Questions about an antibody modelled against a jacalin-type lectin domain

The target is a jacalin-type lectin domain-containing protein from Sordariales, and the binder is an antibody Fv. All structures and effects described here are computed predictions, not measurements.

Target sequence: MRFSPTLLLLSLTTLATAAIWPQSFWASTHQIGGSGGTPFTLVAEYGTYVQRIRFCWNDNYLRGIRLTYRNGVQVVTGREEGSCNSYTLNEAKTELIRSMTLWGDGKGSKAGRVKFVTSLGVTYDVGKKDTNGQESFQMDVGSGVLLGFIGRSGLDIDKLSPVFLRSGL

Starting heavy and light chains: VH: EVQLVQSGAEVKKPGASVKVSCKASGYTFTDYYMYWVRQAPGQGLEWIGEIIPEDGRTNFNEKFKSRATLTVDTSTSTAYLELSSLRSEDTAVYYCARAGNETYWGQGTLVTVSS VL: DIQMTQSPSSLSASVGDRVTITCKASQNIYTTLAWFQQKPGKAPKGLIRSASTLLSGVPSRFSGSGSGTDFTLTISSLQPEDFATYYCQQVSGGVRTFGQGTKVEIK

A model of the two together, with the target as the first chain:
């Protein structure tokens, strides 16, 4: 065998992966959720950004994420099962994310809810319905340009943080 | 396998409209943008615009914005380009293409505009 | 709109030659550039996305490089099936634009 399973995975990852935005361009991140699953990085290739966001969830936590970047590339983590909702940022009106808050699931095991508000006054709010008193964090949205998400996932979204392009660029 | 199958060739007079269809299969139609490109005889490729099938939102090359309409029918997984007020310079092959990690193209539809 | 300028507009080459095609953007597009191949009477075919990422099924003799405004498509050893017209496309802005094309002909 020319590659071990680990080496093959790394080779395929490096061959298939264009360079993402370097971390020096990222606003501060804060991961919320638990320690299950395996790490993921769903961050835009250098120069592009998230145009469309889809979360899927059940009554208890977030299940899956699909992102569409402006260059057409799509990435998925977790499972697209349960209730799903998508939002497309308005390219023509230069729509930005003004604020974003994430919640845990109330048990320290998964990401539970995501809410963001855009510069056009649109609210996107999905996930576990009753999150009063649960761990939450209002994320650093930087310039308001969403580059993607990092965290941990498996069958569900175990841990999650947005990655925004930092201010002043 | 991803396939985009376009409607057949059209012959039109100046001032008329044309509507080209693009039927998609082999993927979840609402998950990907569809864009339209044309190519006049002996010329290069020209981007017309794009549509997001899930919500119908569009974005256009300014050159076409006043005359082009992009629509979808999600129940049949079909995208449409309508171009109005046709002129002889609109003679071209019109392609649909699905954006994504790879781009897939329809076979093209020749539209001929002559008096 | 972002203008894309290809050079040369055409070239003649022999099987086995190294062929280089350039594409220049009117403003910084980072790495958001694709390359396409088109043979007469056929739809275009994707070769490269994001300046340097080879698409599935594309022979390894094709490579792309560049960032910012200057981009290059290279065919390391031209084959008979590579005679075609090549287009770059920027996908950075809200409007996508193609270069005018480069026709590669057999000498």
């Amino acid at each position: 065998m020319r590659f071990s399973p680990t080496l093959l995975l790394l080779s395929l990852t490096t061959l298939a992966t264009a360079a993402i935005w370097p971390q020096s361009f990222w606003a501060s991140t804060h991961q919320i959720g638990g320690s299950g699953g395996t790490p993921f990085t769903l961050v835009a290739e250098y120069g592009t950004y998230v145009q469309r966001i889809r979360f899927c969830w059940n009554d208890n936590y977030l299940r899956g994420i699909r992102l569409t970047y402006r260059n057409g590339v799509q990435v998925v983590t977790g499972r697209e099962e349960g209730s799903c909702n998508s939002y497309t940022l308005n390219e023509a009106k230069t729509e930005l994310i003004r604020s974003m808050t994430l919640w845990g699931d109330g048990k320290g095991s998964k990401a539970g809810r995501v809410k963001f508000v855009t510069s056009l006054g649109v609210t996107y709010d999905v996930g576990k319905k009753d999150t009063n008193g649960q761990e939450s964090f209002q994320m650093d949205v930087g310039s308001g340009v969403l580059l993607g998400f990092i965290g941990r996932s498996g069958l569900d979204i175990d841990k999650l943080s947005p990655v925004f392009l930092r201010s002043g660029l | 396998e991803v396939q985009l199958v376009q409607s057949g060739a059209e012959v039109k007079k100046p001032g008329a409209s044309v509507k080209v269809s693009c039927k998609a299969s082999g993927y979840t139609f609402t998950d990907y943008y569809m864009y339209w490109v044309r190519q006049a005889p002996g010329q290069g490729l020209e981007w017309i615009g794009e549509i997001i099938p899930e919500d119908g939102r569009t974005n256009f090359n300014e050159k076409f914005k006043s005359r082009a309409t992009l629509t979808v029918d999600t129940s049949t997984s079909t995208a449409y380009l309508e171009l109005s007020s046709l002129r002889s310079e609109d003679t071209a092959v019109y392609y649909c293409a699905r954006a994504g990690n790879e781009t897939y193209w329809g076979q093209g539809t020749l539209v001929t505009v002559s008096s | 709109d972002i203008q894309m300028t290809q050079s040369p507009s055409s070239l003649s080459a022999s099987v086995g030659d190294r062929v280089t095609i350039t594409c220049k953007a009117s403003q910084n597009i980072y790495t958001t550039l694709a390359w396409f191949q088109q043979k007469p009477g056929k739809a275009p075919k994707g070769l490269i996305r994001s300046a340097s990422t080879l698409l599935s099924g594309v022979p390894s003799r094709f490579s792309g490089s560049g960032s910012g405004t200057d981009f290059t498509l290279t065919i390391s050893s031209l084959q008979p099936e590579d005679f075609a017209t090549y287009y770059c496309q920027q996908v950075s802005g809200g409007v996508r634009t193609f270069g005018q094309g480069t026709k590669v002909e057999i000498k």

Residues are numbered sequentially along each chain, not by an antibody scheme. At the start, heavy Asp31, Glu54 and Glu50 form salt bridges with the target's arginines 52, 54, 66 and 70, while heavy Asn101 lies against its Val73. Light Tyr30 rests on the target's Trp21, Tyr46 and Gly47, and light CDR3 hydrogen bonds to its Arg70. Each variant is compared with the parent sequence, the best design up to that point.

If valine in place of heavy Ile52, tyrosine in place of light Arg49 and asparagine in place of light Gly94 were adopted, would they be worth keeping? No, predicted binding declines sharply. The variant has no reliable bound position, so its contacts are unknown. In the parent, Ile52 grazes the target, Gly94 bonds to target Arg70 through its backbone, and framework Arg49 pairs with target Glu45. Tyrosine cannot form that salt bridge, a plausible cost, though any of the three could be responsible.

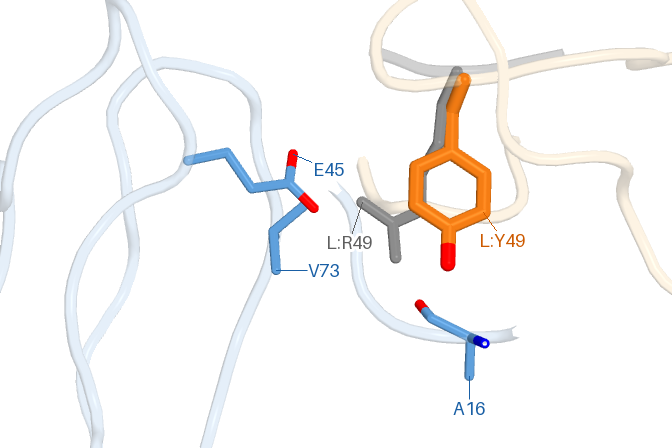
Tyrosine in place of light Arg49, overlaid on the parent's pose near target Ala16, Glu45 and Val73, with the old side chain gray, the new one orange and target residues blue. These views use one predicted model apiece and draw its polar contacts as dashes; a bond that most other predictions lack is treated as absent in the text.

How do proline in place of heavy Asn101, isoleucine in place of light Thr53 and asparagine in place of light Val91 affect the bound state? The modelled bound state is greatly destabilised. Proline keeps the CDR3 contact with target Val73 but cannot hydrogen bond to the Gln74 backbone, and heavy Asp31 loses its salt bridge to target Arg54. Asn91 still meets target Asn71, and Ile53 sits more snugly against target Ala16 and Ala18. The lost polar bonds may outweigh that gain.

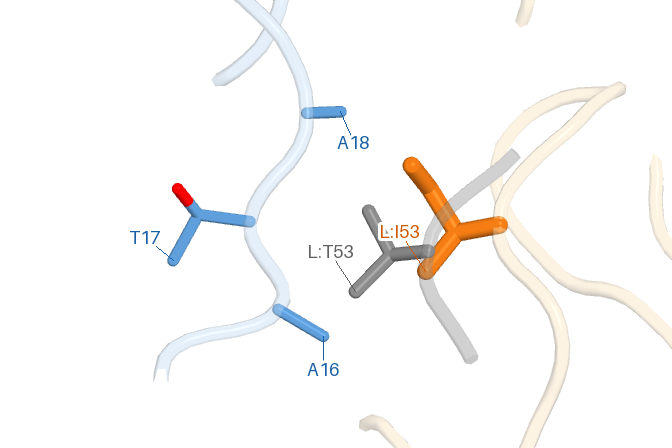
Isoleucine in place of light Thr53, beside target Ala16, Thr17 and Ala18.

Would lysine in place of heavy Arg57 make the binder better? Probably, yes: predicted binding improves, and this becomes the parent sequence. Both CDR2 side chains lie against target Thr88 and hydrogen bond to its backbone. The gains are nearby, where heavy Asn59 now meets target Glu91 and Ala92, and the light Gly94 backbone bonds to that same Glu91. The slimmer lysine may let this edge settle closer.

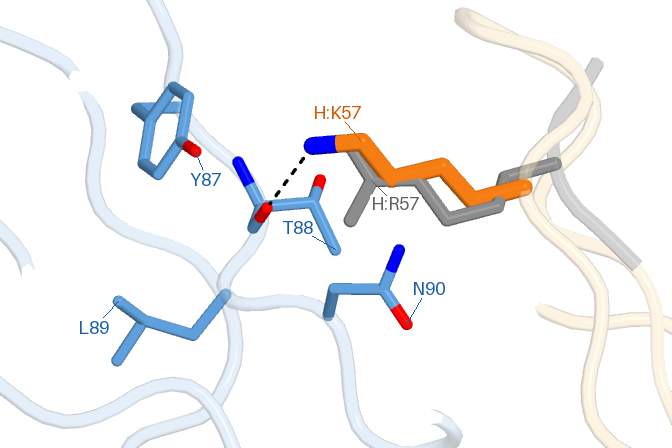
Lysine in place of heavy Arg57, beside target Tyr87, Thr88, Leu89 and Asn90.

Leucine in place of heavy Ile52, valine in place of light Tyr30 and lysine in place of light Arg96: keep or toss? Toss; predicted binding is much worse. The short valine in CDR1 no longer reaches target Trp21, and leucine loosens the contact with target Thr88. Lysine drops the hydrogen bond to the target's Arg70 backbone while keeping a positive charge near that arginine. Heavy Tyr33 also loses contacts, so the blame cannot be assigned to one mutation.

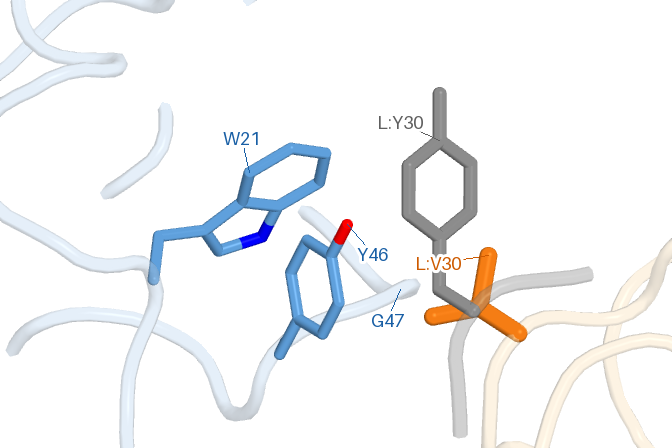
Valine in place of light Tyr30, beside target Trp21, Tyr46 and Gly47.

Which way does affinity move with isoleucine in place of heavy Thr58? Nowhere much; predicted affinity stays put, as does the parent. This CDR2 threonine only brushes target Ala92, and isoleucine makes no lasting contact. Heavy Ile52 and Asn59 each shed a contact without evident cost.

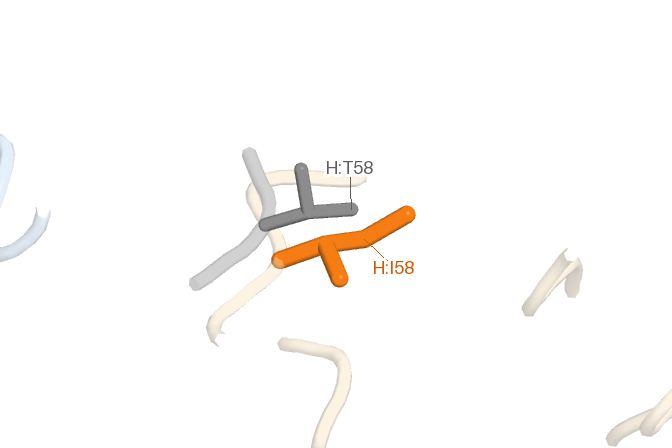
Isoleucine in place of heavy Thr58, with no target residue near enough to draw.

What do valine in place of heavy Asp55, glutamine in place of heavy Lys57 and tryptophan in place of light Arg96 do to binding? They weaken predicted binding severely. Both CDR2 hydrogen bonds to target Thr88 disappear, as valine leaves the interface and glutamine shifts to target Asn90. The bulky tryptophan only skims target Arg70 and Asn71, without arginine's backbone bond. Loosening two polar anchors together is a likely explanation.

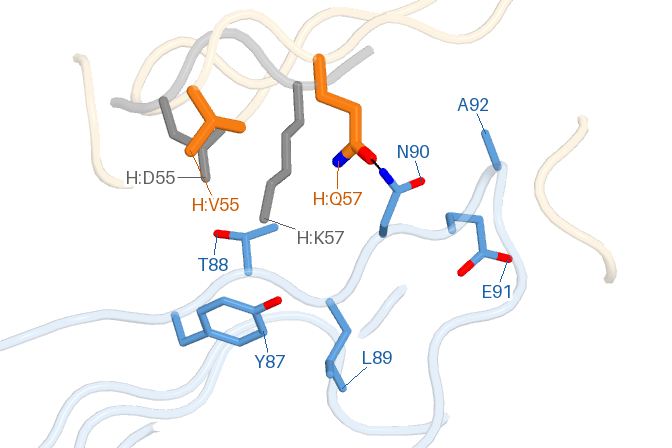
Glutamine in place of heavy Lys57 and valine in place of heavy Asp55, beside target Tyr87 through Ala92.

Would leucine in place of heavy Ala99, valine in place of light Thr53 and tyrosine in place of light Gly94 be worth adopting? Yes, predicted binding improves, and all three enter the parent sequence. Tyrosine keeps the backbone bond to target Arg70 and covers target Glu91 and Ala92, taking over from heavy Asn59. Valine fits against target Ala16, Thr17 and Ala18, small residues that suit a nonpolar partner. Leucine, like alanine, hardly reaches target Gly72. Heavy Asp55 also gains a salt bridge to target Arg52. The added light chain contacts may explain the gain, but no mutation is isolated.

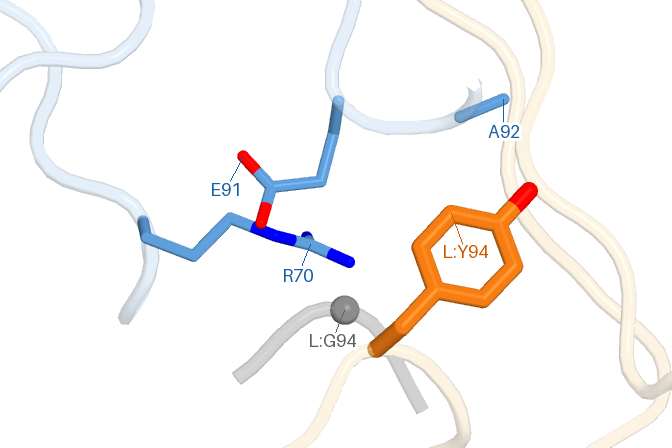
Tyrosine in place of light Gly94, beside target Arg70, Glu91 and Ala92.

How would you characterise the impact of tyrosine in place of heavy Leu99? The modelled bound state is about as stable as before, so leucine stays. Leucine grazes target Gly72, and the larger ring adds only a faint touch on Asn71, suggesting that this CDR3 position carries little load.

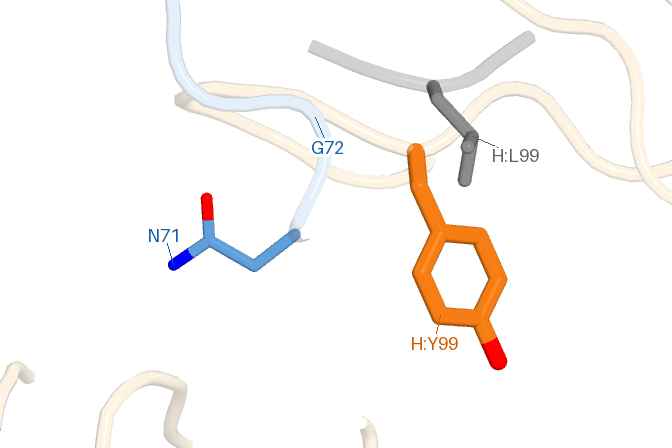
Tyrosine in place of heavy Leu99, beside target Asn71 and Gly72.

Would phenylalanine in place of heavy Tyr33 make the binder better? Probably not; predicted binding looks unchanged, and tyrosine is retained. Removing the hydroxyl ends a hydrogen bond to target Gln51, but the CDR1 ring still rests on Gln51 and Thr68 and now meets Arg52. Heavy Glu50 trades its salt bridge with target Arg70 for a bond to Gln51, perhaps compensating.

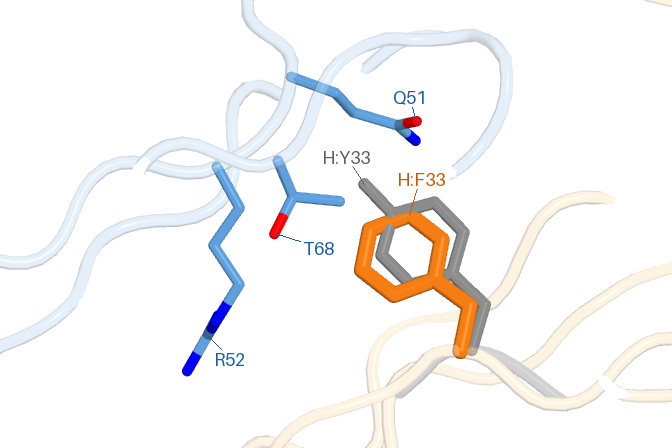
Phenylalanine in place of heavy Tyr33, beside target Gln51, Arg52 and Thr68.

Aspartate in place of light Arg96: keep or toss? Toss; predicted binding worsens drastically. No dependable pose emerges. An acid might seem a natural partner for target Arg70, but the parent's arginine lies along that residue and bonds to its backbone despite their like charges. Aspartate is probably too short to supply that contact, and it cannot donate the hydrogen bond.

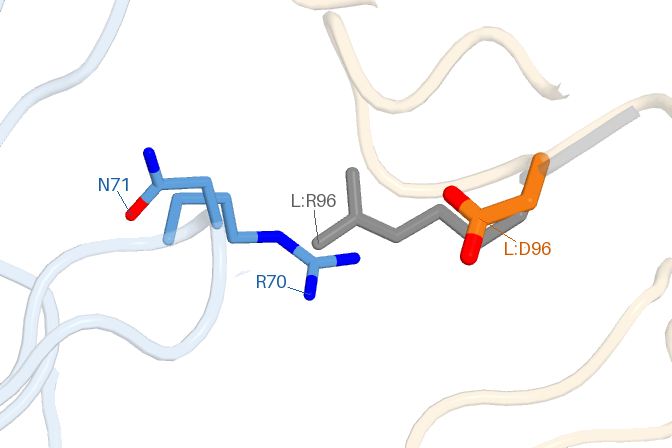
Aspartate in place of light Arg96, overlaid on the parent's pose near target Arg70 and Asn71.

Where does affinity go with phenylalanine in place of both heavy Tyr32 and Tyr33, plus alanine in place of light Ser50? Predicted affinity holds level, and the parent stands. The rings keep their contacts with target Gln74, Gln51 and Thr68. Hydrogen bonds to target Gln51 and Glu45 go, as does heavy Glu50's salt bridge, while light CDR3 adds backbone bonds to target Arg70. All three hydroxyls appear dispensable.

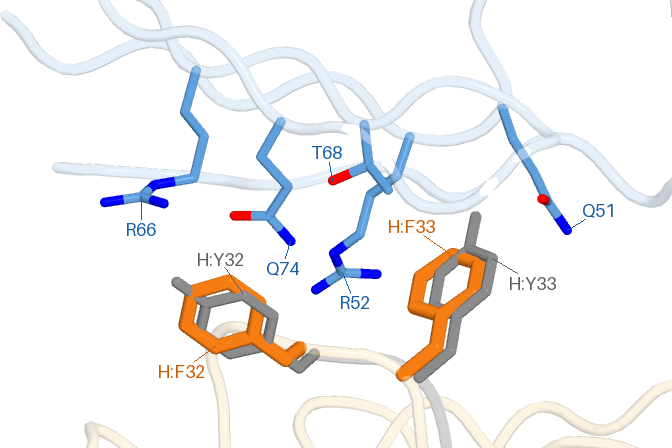
Phenylalanine in place of heavy Tyr32 and Tyr33, beside target Gln51, Arg52, Arg66, Thr68 and Gln74.

What does histidine in place of heavy Leu99 do to binding? Nothing notable; predicted binding holds steady, and leucine remains. Histidine sits more firmly against target Asn71 and Gly72 than leucine does, yet the extra contact brings no evident benefit.

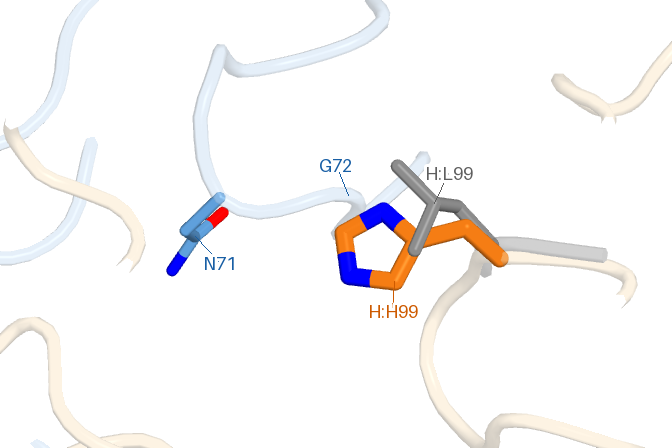
Histidine in place of heavy Leu99, beside target Asn71 and Gly72.

Would phenylalanine in place of heavy Tyr32, on its own, be worth keeping? Not especially; predicted binding barely changes. Either ring leans on target Gln74, consistent with the hydroxyl contributing little.

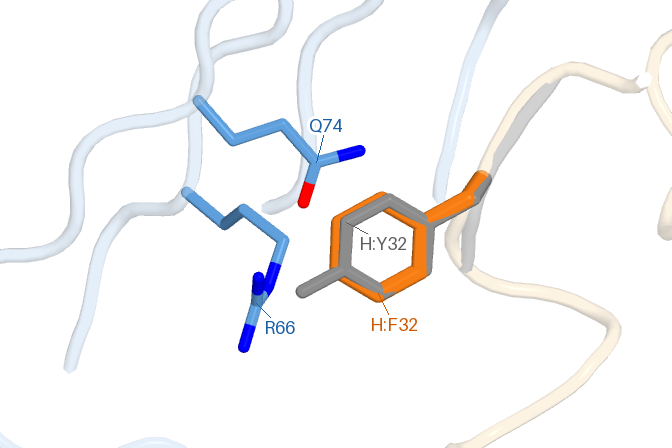
Phenylalanine in place of heavy Tyr32, beside target Arg66 and Gln74.

How does serine in place of heavy Tyr32 affect the bound state? Its computed stability is essentially unaltered, and tyrosine stays. The small serine scarcely reaches target Gln74, so even the ring seems optional here.

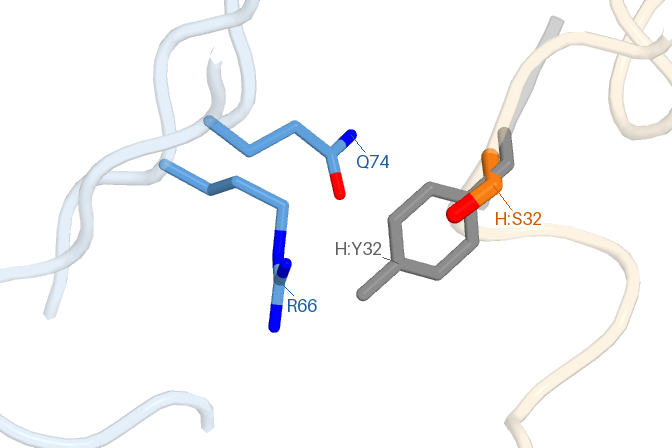
Serine in place of heavy Tyr32, beside target Arg66 and Gln74.

Would serine in place of heavy Glu54, lysine in place of light Tyr94 and phenylalanine in place of light Arg96 make the binder better? Probably not; predicted binding looks much the same, and none is adopted. Serine exchanges salt bridges with target Arg52 and Arg54 for a hydrogen bond to Arg52. Lysine keeps the backbone bond to target Arg70 and adds bonds to target Ala92 and Thr94. Phenylalanine lies against target Arg70, without arginine's hydrogen bond or charge repulsion. Gains may offset losses, and light position 96 evidently need not be positive in this combination.

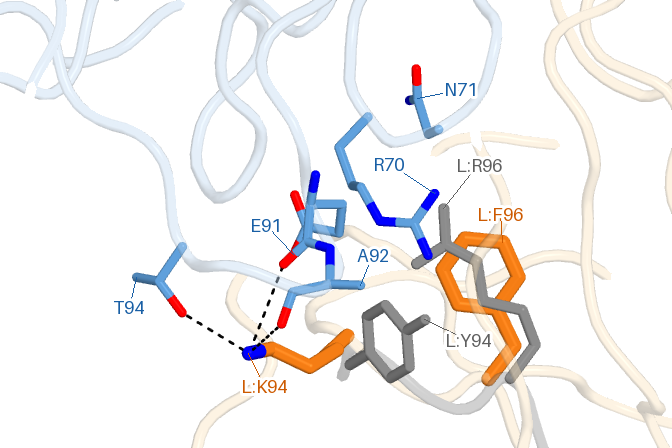
Lysine in place of light Tyr94 and phenylalanine in place of light Arg96, beside target Arg70, Asn71, Glu91, Ala92 and Thr94.

Which design comes out best overall? It is the one carrying heavy Lys57 and Leu99 with light Val53 and Tyr94. It is predicted to bind far better than the start, with a confidently modelled interface.

Final heavy and light chains: VH: EVQLVQSGAEVKKPGASVKVSCKASGYTFTDYYMYWVRQAPGQGLEWIGEIIPEDGKTNFNEKFKSRATLTVDTSTSTAYLELSSLRSEDTAVYYCARLGNETYWGQGTLVTVSS VL: DIQMTQSPSSLSASVGDRVTITCKASQNIYTTLAWFQQKPGKAPKGLIRSASVLLSGVPSRFSGSGSGTDFTLTISSLQPEDFATYYCQQVSGYVRTFGQGTKVEIK

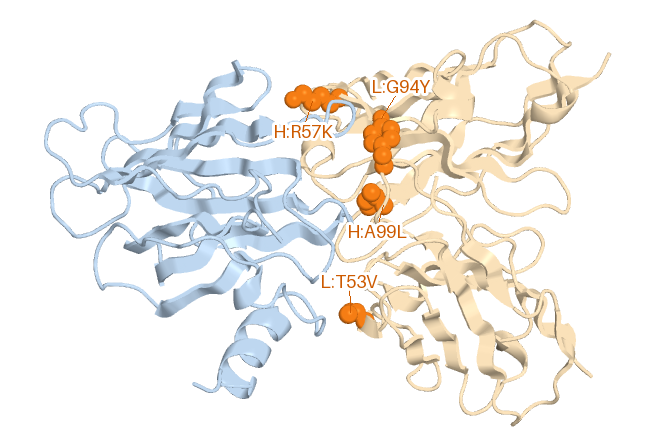
The final complex, with the target pale blue, the binder pale orange and side chains that differ from the start as orange spheres.

What does this target want from a binder? The predictions favor acidic heavy residues facing its arginines, as Asp31 and Asp55 do, and hydrogen bonds to its Thr88, with lysine preferred to arginine at heavy 57. They favor a long or aromatic side chain at light 96 that can lie along target Arg70: arginine, or phenylalanine in one combination. The best design also covers the target's Ala16 to Ala18 with nonpolar light Val53, and its Glu91 and Ala92 with light Tyr94.

Aspartate at light 96 is the clearest thing to avoid, and lysine and tryptophan there appear only in much poorer variants. Heavy Ile52 and Asn101 and light Tyr30, Arg49 and Val91 seem prudent to keep, although each is changed only alongside other mutations. Heavy positions 32, 58 and 99, and the hydroxyl of heavy Tyr33, tolerate the changes tried with little predicted effect.